Q: A leucine sits in a loop near the start of this target, a DUF934 domain-containing protein from a Rhodospirillales bacterium, and a two-helix minibinder lies across it.

Target: MPLLRNGHIALDQWVAVGDDEALPEDAPIIVSLARWQTERGKLVDEYRQIGIRLKGGDQASDIANDLPYFDLIAIEFASVADGRGYSTARLLRGRHDFTGELRAVGHIIRDVFPFLHRCGFDAVETRNERDAKAWRESVGAIKITYQPATDKRLPTTVLRHLSNAVAAE

Starting binder: NVIEKLEELFEEFYEELEESLENFFKNMKRLLKKLAKKAASGGGGGKSTLKSMIRTIKRFIEWLAYFVDYFVDEVEEILEKAQ

Predicted structure:
């Protein structure tokens, strides 16, 4: 599955491991919350980068105390209509100050790319390499709307939806 | 403006290149430390870590080739639209 970040195909060296799959010996791994909760001691005891996969029912509070262990959080969207992942992402970035990679996976369509970026996702797993251009255009549209002075005349709710970039610099 | 589009493209492309390189080097450093630890303890298993390092390098090279091709295509598209 191609990984999109910064509007381009990104290098992905992470291995998503199913709950019943053997852990790869020397790779960065992404495991489910359930597997983390039952195998934490085994997972932490090795020279290994650890990421966690959250499903729609998993909450940011379920991993808040463990965030320092994770270089990556993947949020799985079980269907296009499942909106729970957006709220989880906002809490991880805002309330819990997670600074690692926040990745959207599962049933994702390019129409939601601007909203994913606004919610704090910096990477999207996609089925189609051509989606990189759509991701890039969606991020670029947010930048354009955020920058021009004429954006001050747009409805505030539209501007807030499109312009979620940190006021960093 | 063509120049502004190219500047945005180069900046975003450089940002992803830098981030992907950083991740690659972090992974390679981790594997090198693991290999050194296995060698110091006299244990087997160094061969599997070497295989993992080779696989990591191959994946990086494959990604880089694709990444450069994608960048060139984007530059060409911007320049064609400027005609």
């Amino acid at each position: 599955m191609p990984l999109l970040r910064n509007g381009h195909i990104a290098l992905d060296q992470w291995v998503a491991v199913g709950d019943d799959e053997a852990l790869p010996e020397d790779a960065p791994i992404i495991v489910s919350l359930a597997r983390w909760q039952t195998e934490r001691g085994k997972l932490v005891d090795e020279y290994r980068q650890i990421g966690i996969r959250l499903k729609g029912g998993d909450q940011a509070s379920d991993i808040a105390n463990d965030l320092p262990y994770f270089d990556l959080i993947a949020i799985e969207f079980a269907s296009v209509a499942d909106g729970r992942g957006y709220s989880t992402a906002r809490l991880l970035r805002g309330r819990h100050d997670f600074t690692g990679e926040l990745r959207a996976v599962g049933h994702i369509i390019r129409d939601v790319f601007p909203f994913l970026h606004r919610c704090g996702f910096d990477a999207v797993e996609t089925r189609n390499e051509r989606d990189a251009k759509a991701w890039r255009e969606s991020v670029g549209a947010i930048k354009i709307t955020y920058q021009p002075a004429t954006d001050k005349r747009l409805p505030t709710t539209v501007l807030r939806h499109l312009s979620n970039a940190v006021a960093a610099e | 403006n063509v120049i502004e589009k190219l500047e945005e493209l180069f900046e975003e492309f450089y940002e992803e290149l830098e981030e992907s390189l950083e991740n690659f080097f972090k992974n390679m450093k981790r594997l090198l430390k693991k290999l050194a630890k296995k060698a110091a303890s006299g244990g087997g298993g160094g061969k599997s870590t070497l295989k993992s390092m080779i696989r990591t390098i191959k994946r990086f090279i494959e990604w880089l080739a694709y990444f450069v091709d994608y960048f060139v295509d984007e530059v060409e598209e911007i320049l064609e639209k400027a005609q």

What kind of evidence describes this pair?

A: All structures and binding effects here are computed predictions, with none measured in a laboratory.

Q: What do the binder mutations E16->N, S20->N, F25->L and K34->R do?

A: On the target, E16 contacts R5, N6, H8 and A10, S20 hydrogen-bonds to R5 and L11, and K34 reaches E25, D26 and Y47. F25 has no lasting partner. Predicted affinity rises, and this becomes the working design. N16 only grazes target H8, N20 rests on L11, R34 keeps the salt bridge to D26, and L25 stays unengaged. The binder shifts, giving up target R5 and N6 while its second helix gains contacts with E25 and V15. That repositioning may explain the gain, but no single mutation can be credited.

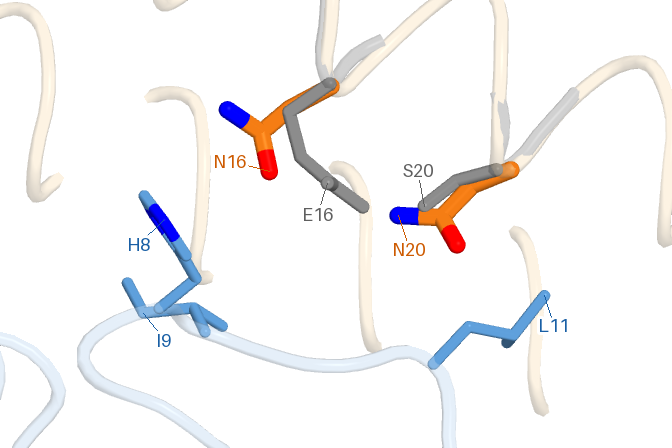
E16->N and S20->N near target H8, I9 and L11, with old side chains gray, new ones orange and target residues blue. Each close-up shows one of several predicted models, with close polar atoms joined by dashes; the discussion ignores those that don't recur across predictions.

Q: What about N16->F, S52->N, R55->Y and K81->Y?

A: N16 grazes target H8, S52 hydrogen-bonds to the E25 backbone, R55 leans on V15, and K81 sits near the like-charged K133. The design ranks far lower, with no reliable placement on the target. The bulkier side chains may crowd the interface.

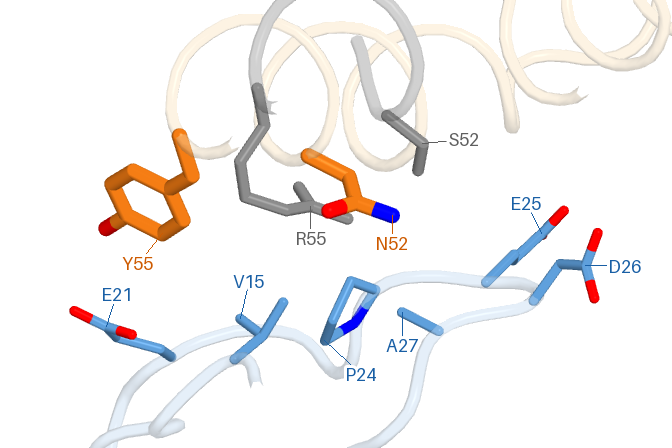
R55->Y and S52->N near target V15 and the P24 to A27 stretch.

Q: And E12->Q, K38->E, R59->Q and Y70->E?

A: E12 and K38 form salt bridges with target R136 and E25. R59 hydrogen-bonds to the target backbone at D12 and W14, and Y70 contacts I9, A132 and R136. Predicted affinity falls sharply, and the binding position becomes uncertain. Several polar links are disturbed together, and E38 would probably repel target E25.

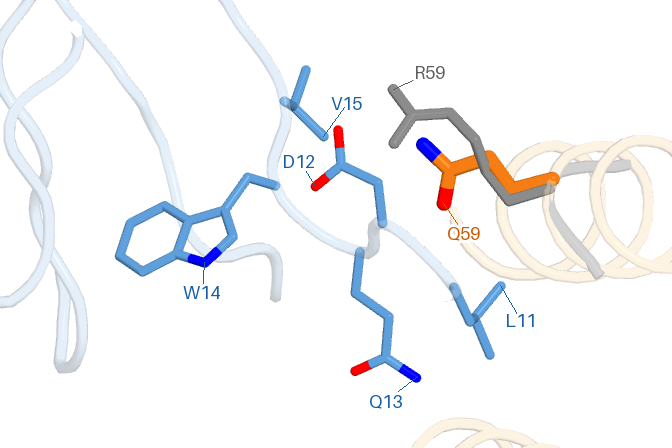
R59->Q beside target L11 to V15.

Q: How does R59->S fare alone?

A: It replaces the arginine that bonds to the backbone of target D12 and W14. This is expected to be a much weaker binder, and no clear complex emerges. Serine is probably too short to span the gap, whereas arginine offers both reach and several hydrogen-bond donors.

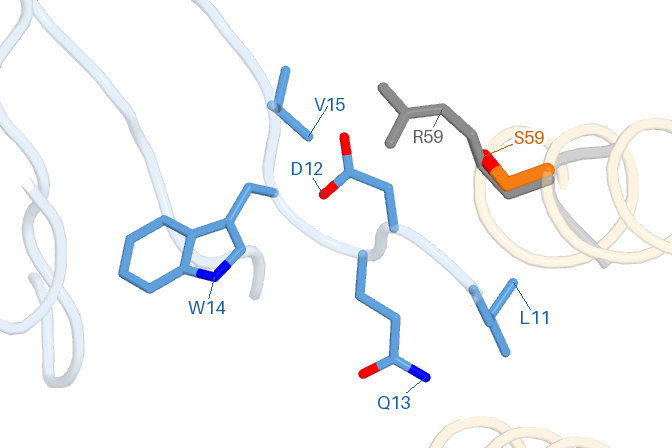
R59->S beside target L11 to V15.

Q: What happens with Y66->F, D73->A and E74->D?

A: Y66 lies against target P2, I9 and E129, D73 pairs with R130, and E74 brushes K133. The design ranks much lower and has no dependable fit. A hydroxyl and a salt bridge disappear together, so the cause stays unresolved.

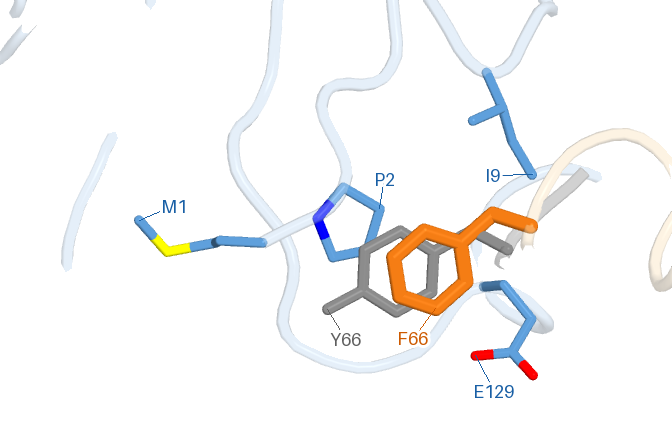
Y66->F near target M1, P2, I9 and E129.

Q: And N16->E, R59->V and Y66->D?

A: These change the binder's light touch on target H8, its backbone bonds at D12 and W14, and its cover over P2, I9 and E129. Predicted affinity falls steeply, leaving the placement unclear. Losing R59 could be enough, as the serine variant suggests, and D66 would also bring negative charge near target E129.

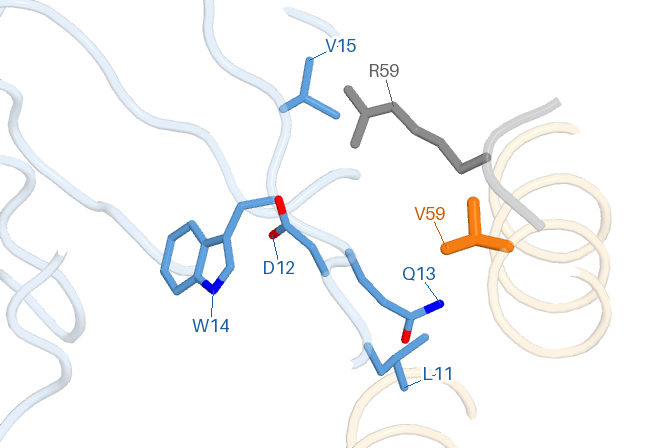
R59->V beside target L11 to V15.

Q: What does R55->Q do?

A: R55, in the second helix, rests against target V15. The variant is expected to be a far weaker binder, without a settled position. That modest contact hardly explains so large a loss, though arginine's length and its charge near the target's acidic loop may both matter.

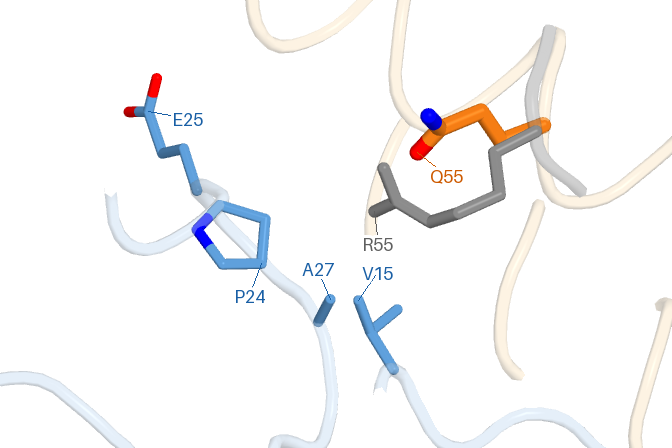
R55->Q near target V15, P24, E25 and A27.

Q: What about R30->L, F60->Y and E77->P?

A: R30 hydrogen-bonds to the backbone of target D26, F60 sits against L11, and E77 pairs with K133. The design ranks far lower, and its docking is uncertain. Proline may distort the second helix, and a hydroxyl may suit the leucine contact poorly, but neither effect is isolated.

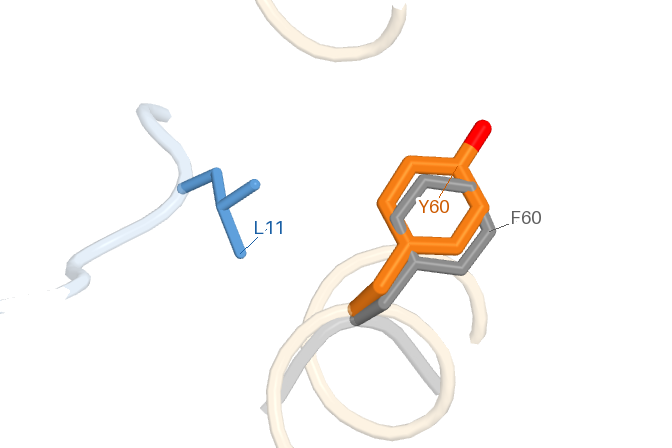
F60->Y beside target L11.

Q: And R30->K, Y66->L and E74->D?

A: R30 holds the target's D26 backbone, Y66 covers P2, I9 and E129, and E74 skims K133. Predicted affinity falls. The binder shifts: K30 has no steady partner, L66 keeps the tyrosine's neighbours, and D74 gains a salt bridge to target R136. The new bridge apparently fails to offset the other changes.

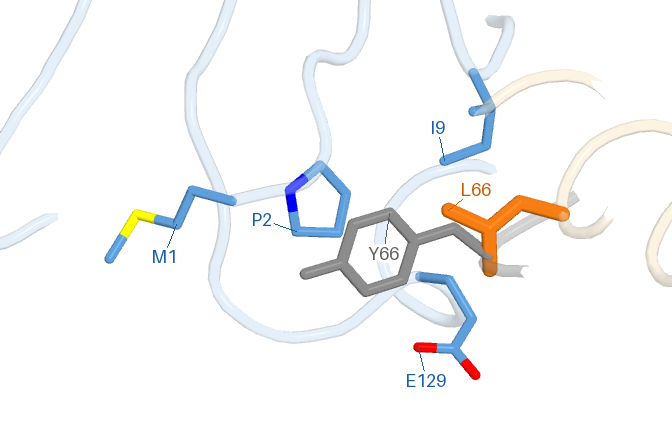
Y66->L near target M1, P2, I9 and E129.

Q: How about Y66->S by itself?

A: This removes the ring lying on target P2, I9 and E129, and the design ranks lower. S66 reaches only I9, which suggests that the tyrosine's broad surface is useful here.

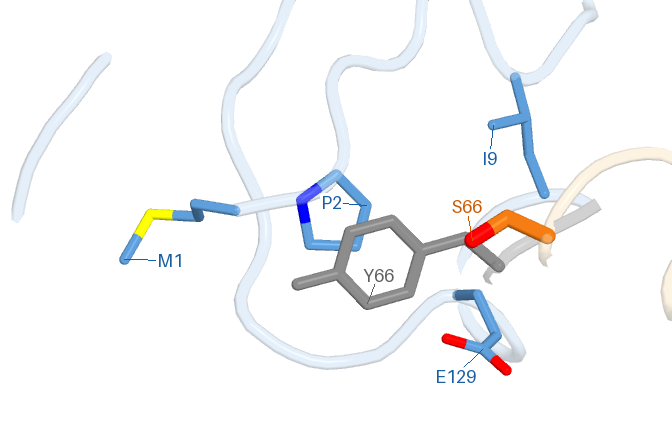
Y66->S near target M1, P2, I9 and E129.

Q: What comes of N20->M, R30->E, R34->H and R55->V?

A: N20 touches target L11, R30 and R34 engage D26, and R55 meets V15. Predicted affinity falls a long way, and no trustworthy arrangement appears. Stripping arginines and adding a glutamate probably suits the acidic loop badly, and losing R55 is already costly alone.

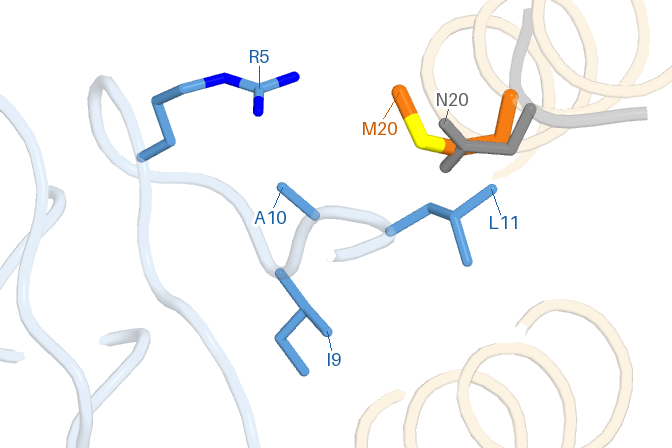
N20->M near target R5, I9, A10 and L11.

Q: What does S52->T do?

A: S52 hydrogen-bonds to the backbone of target E25. The variant is expected to be a stronger binder and becomes the working design. T52 keeps that bond and adds contact with target A27, while binder S48 moves its hydrogen bond to the E25 backbone. Threonine's extra methyl likely fills a small space without sacrificing the hydroxyl.

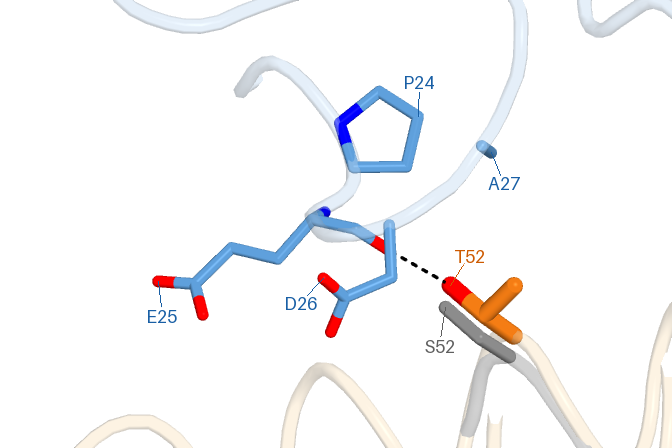
S52->T beside target P24, E25, D26 and A27.

Q: And W63->F?

A: W63 lies over target I9, A10 and L11 and hydrogen-bonds to the I9 backbone. The design ranks higher, so the mutation is carried forward. F63 covers the same residues without that bond. Binder N16, N20 and N27 now hydrogen-bond to the target's I9 backbone, L11 backbone and Q13, respectively, although S48 loses its bond to E25. The smaller ring may let the first helix settle closer.

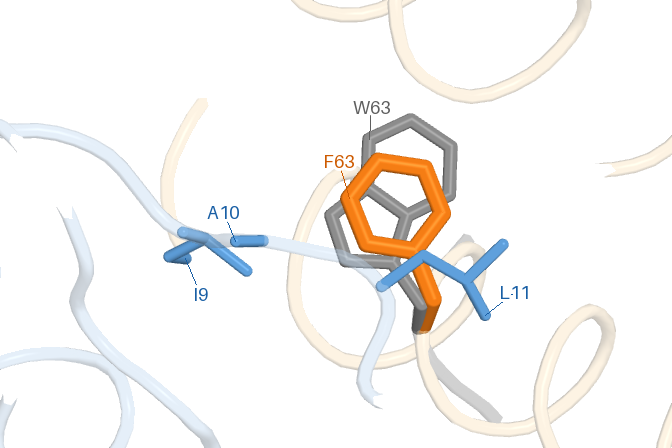
W63->F over target I9, A10 and L11.

Q: What about R30->F, F67->N and D73->G?

A: R30 bonds to the target's D26 backbone, F67 scarcely reaches I9, and D73 pairs with R130. Predicted affinity rises, and all three join the working design. F30 rests on target R48, N67 meets I9, and G73 only grazes R130. Binder Y70 moves from target A132 toward E129 and R130, and S48 regains its backbone bond. A ring against arginine can be favourable, but the individual contributions are unknown.

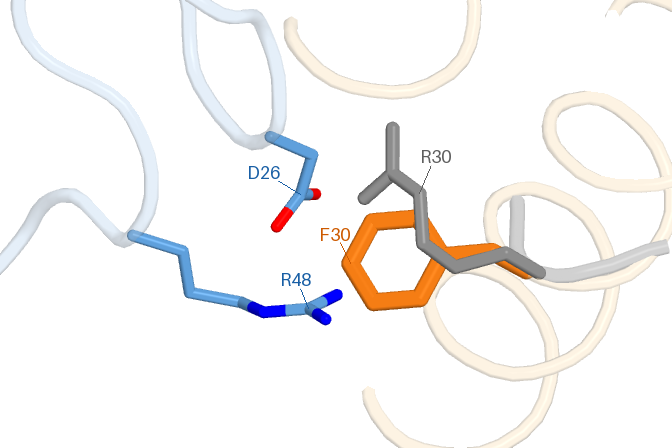
R30->F near target D26 and R48.

Q: How do N20->Q, K38->R and R59->L fare?

A: N20 bonds to the backbone of target L11, K38 pairs with E25 and D26, and R59 holds the D12 and W14 backbone. The design ranks far lower, with no convincing placement. Leucine's side chain cannot donate hydrogen bonds, so losing R59 is again the likeliest cause.

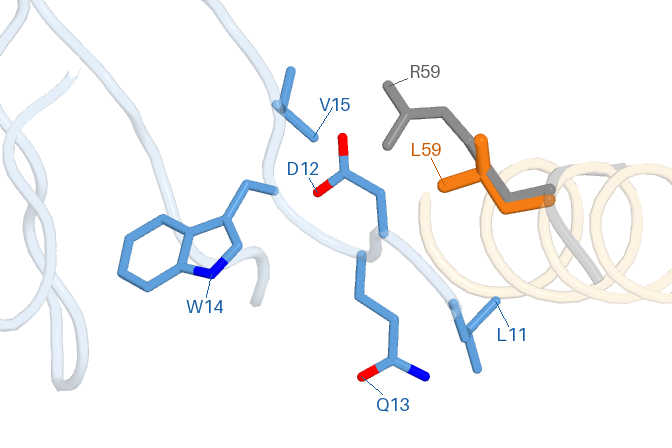
R59->L beside target L11 to V15.

Q: And G44->P?

A: G44 lies in the loop joining the binder's helices and makes no lasting target contact. Predicted affinity is essentially unchanged, and the working design stays as it is. P44 also makes no steady contact, so stiffening this spot seems to matter little.

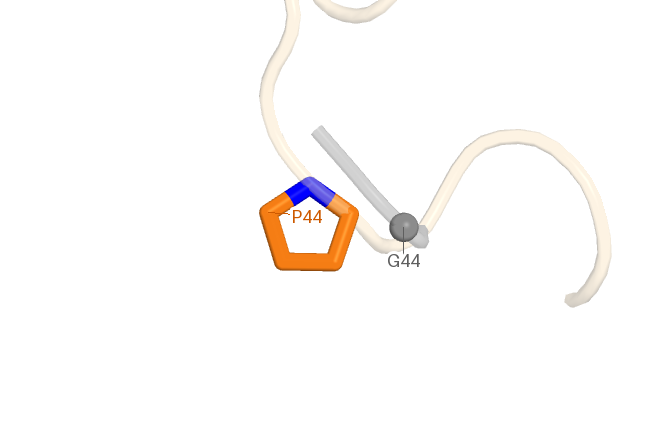
G44->P, with no target residue close enough to draw.

Q: Which design is best overall?

A: It carries E16->N, S20->N, F25->L, R30->F, K34->R, S52->T, W63->F, F67->N and D73->G. It ranks far higher than the start, and its interface is predicted with confidence.

Final binder: NVIEKLEELFEEFYENLEENLENFLKNMKFLLKRLAKKAASGGGGGKSTLKTMIRTIKRFIEFLAYNVDYFVGEVEEILEKAQ

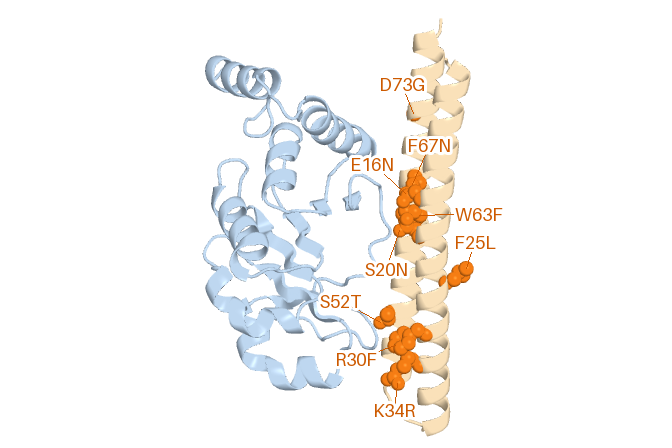
The final complex, with the target pale blue, the binder pale orange and side chains that differ from the start as orange spheres.

Q: What does this target want from a binder?

A: The predictions favor aromatic cover over the target loop from I9 to L11, supplied by binder F60 and F63, with phenylalanine preferred to tryptophan at 63. Y66 extends that cover to target P2. The loop's backbone takes hydrogen bonds from binder N16, N20 and R59. The arginines at 55 and 59 have the strongest support, since replacing either alone brings a large predicted loss.

Around the target's acidic E25 and D26, the favored binder has positive R34 and K38 and small hydroxyl side chains, especially T52. Near target R130, K133 and R136, it offers glutamates at 12, 74 and 77, plus Y70, though these are not tested singly.

The predictions argue against replacing R55 or R59 and against shrinking Y66. Less directly, they discourage acidic residues facing the acidic loop and proline within a binding helix.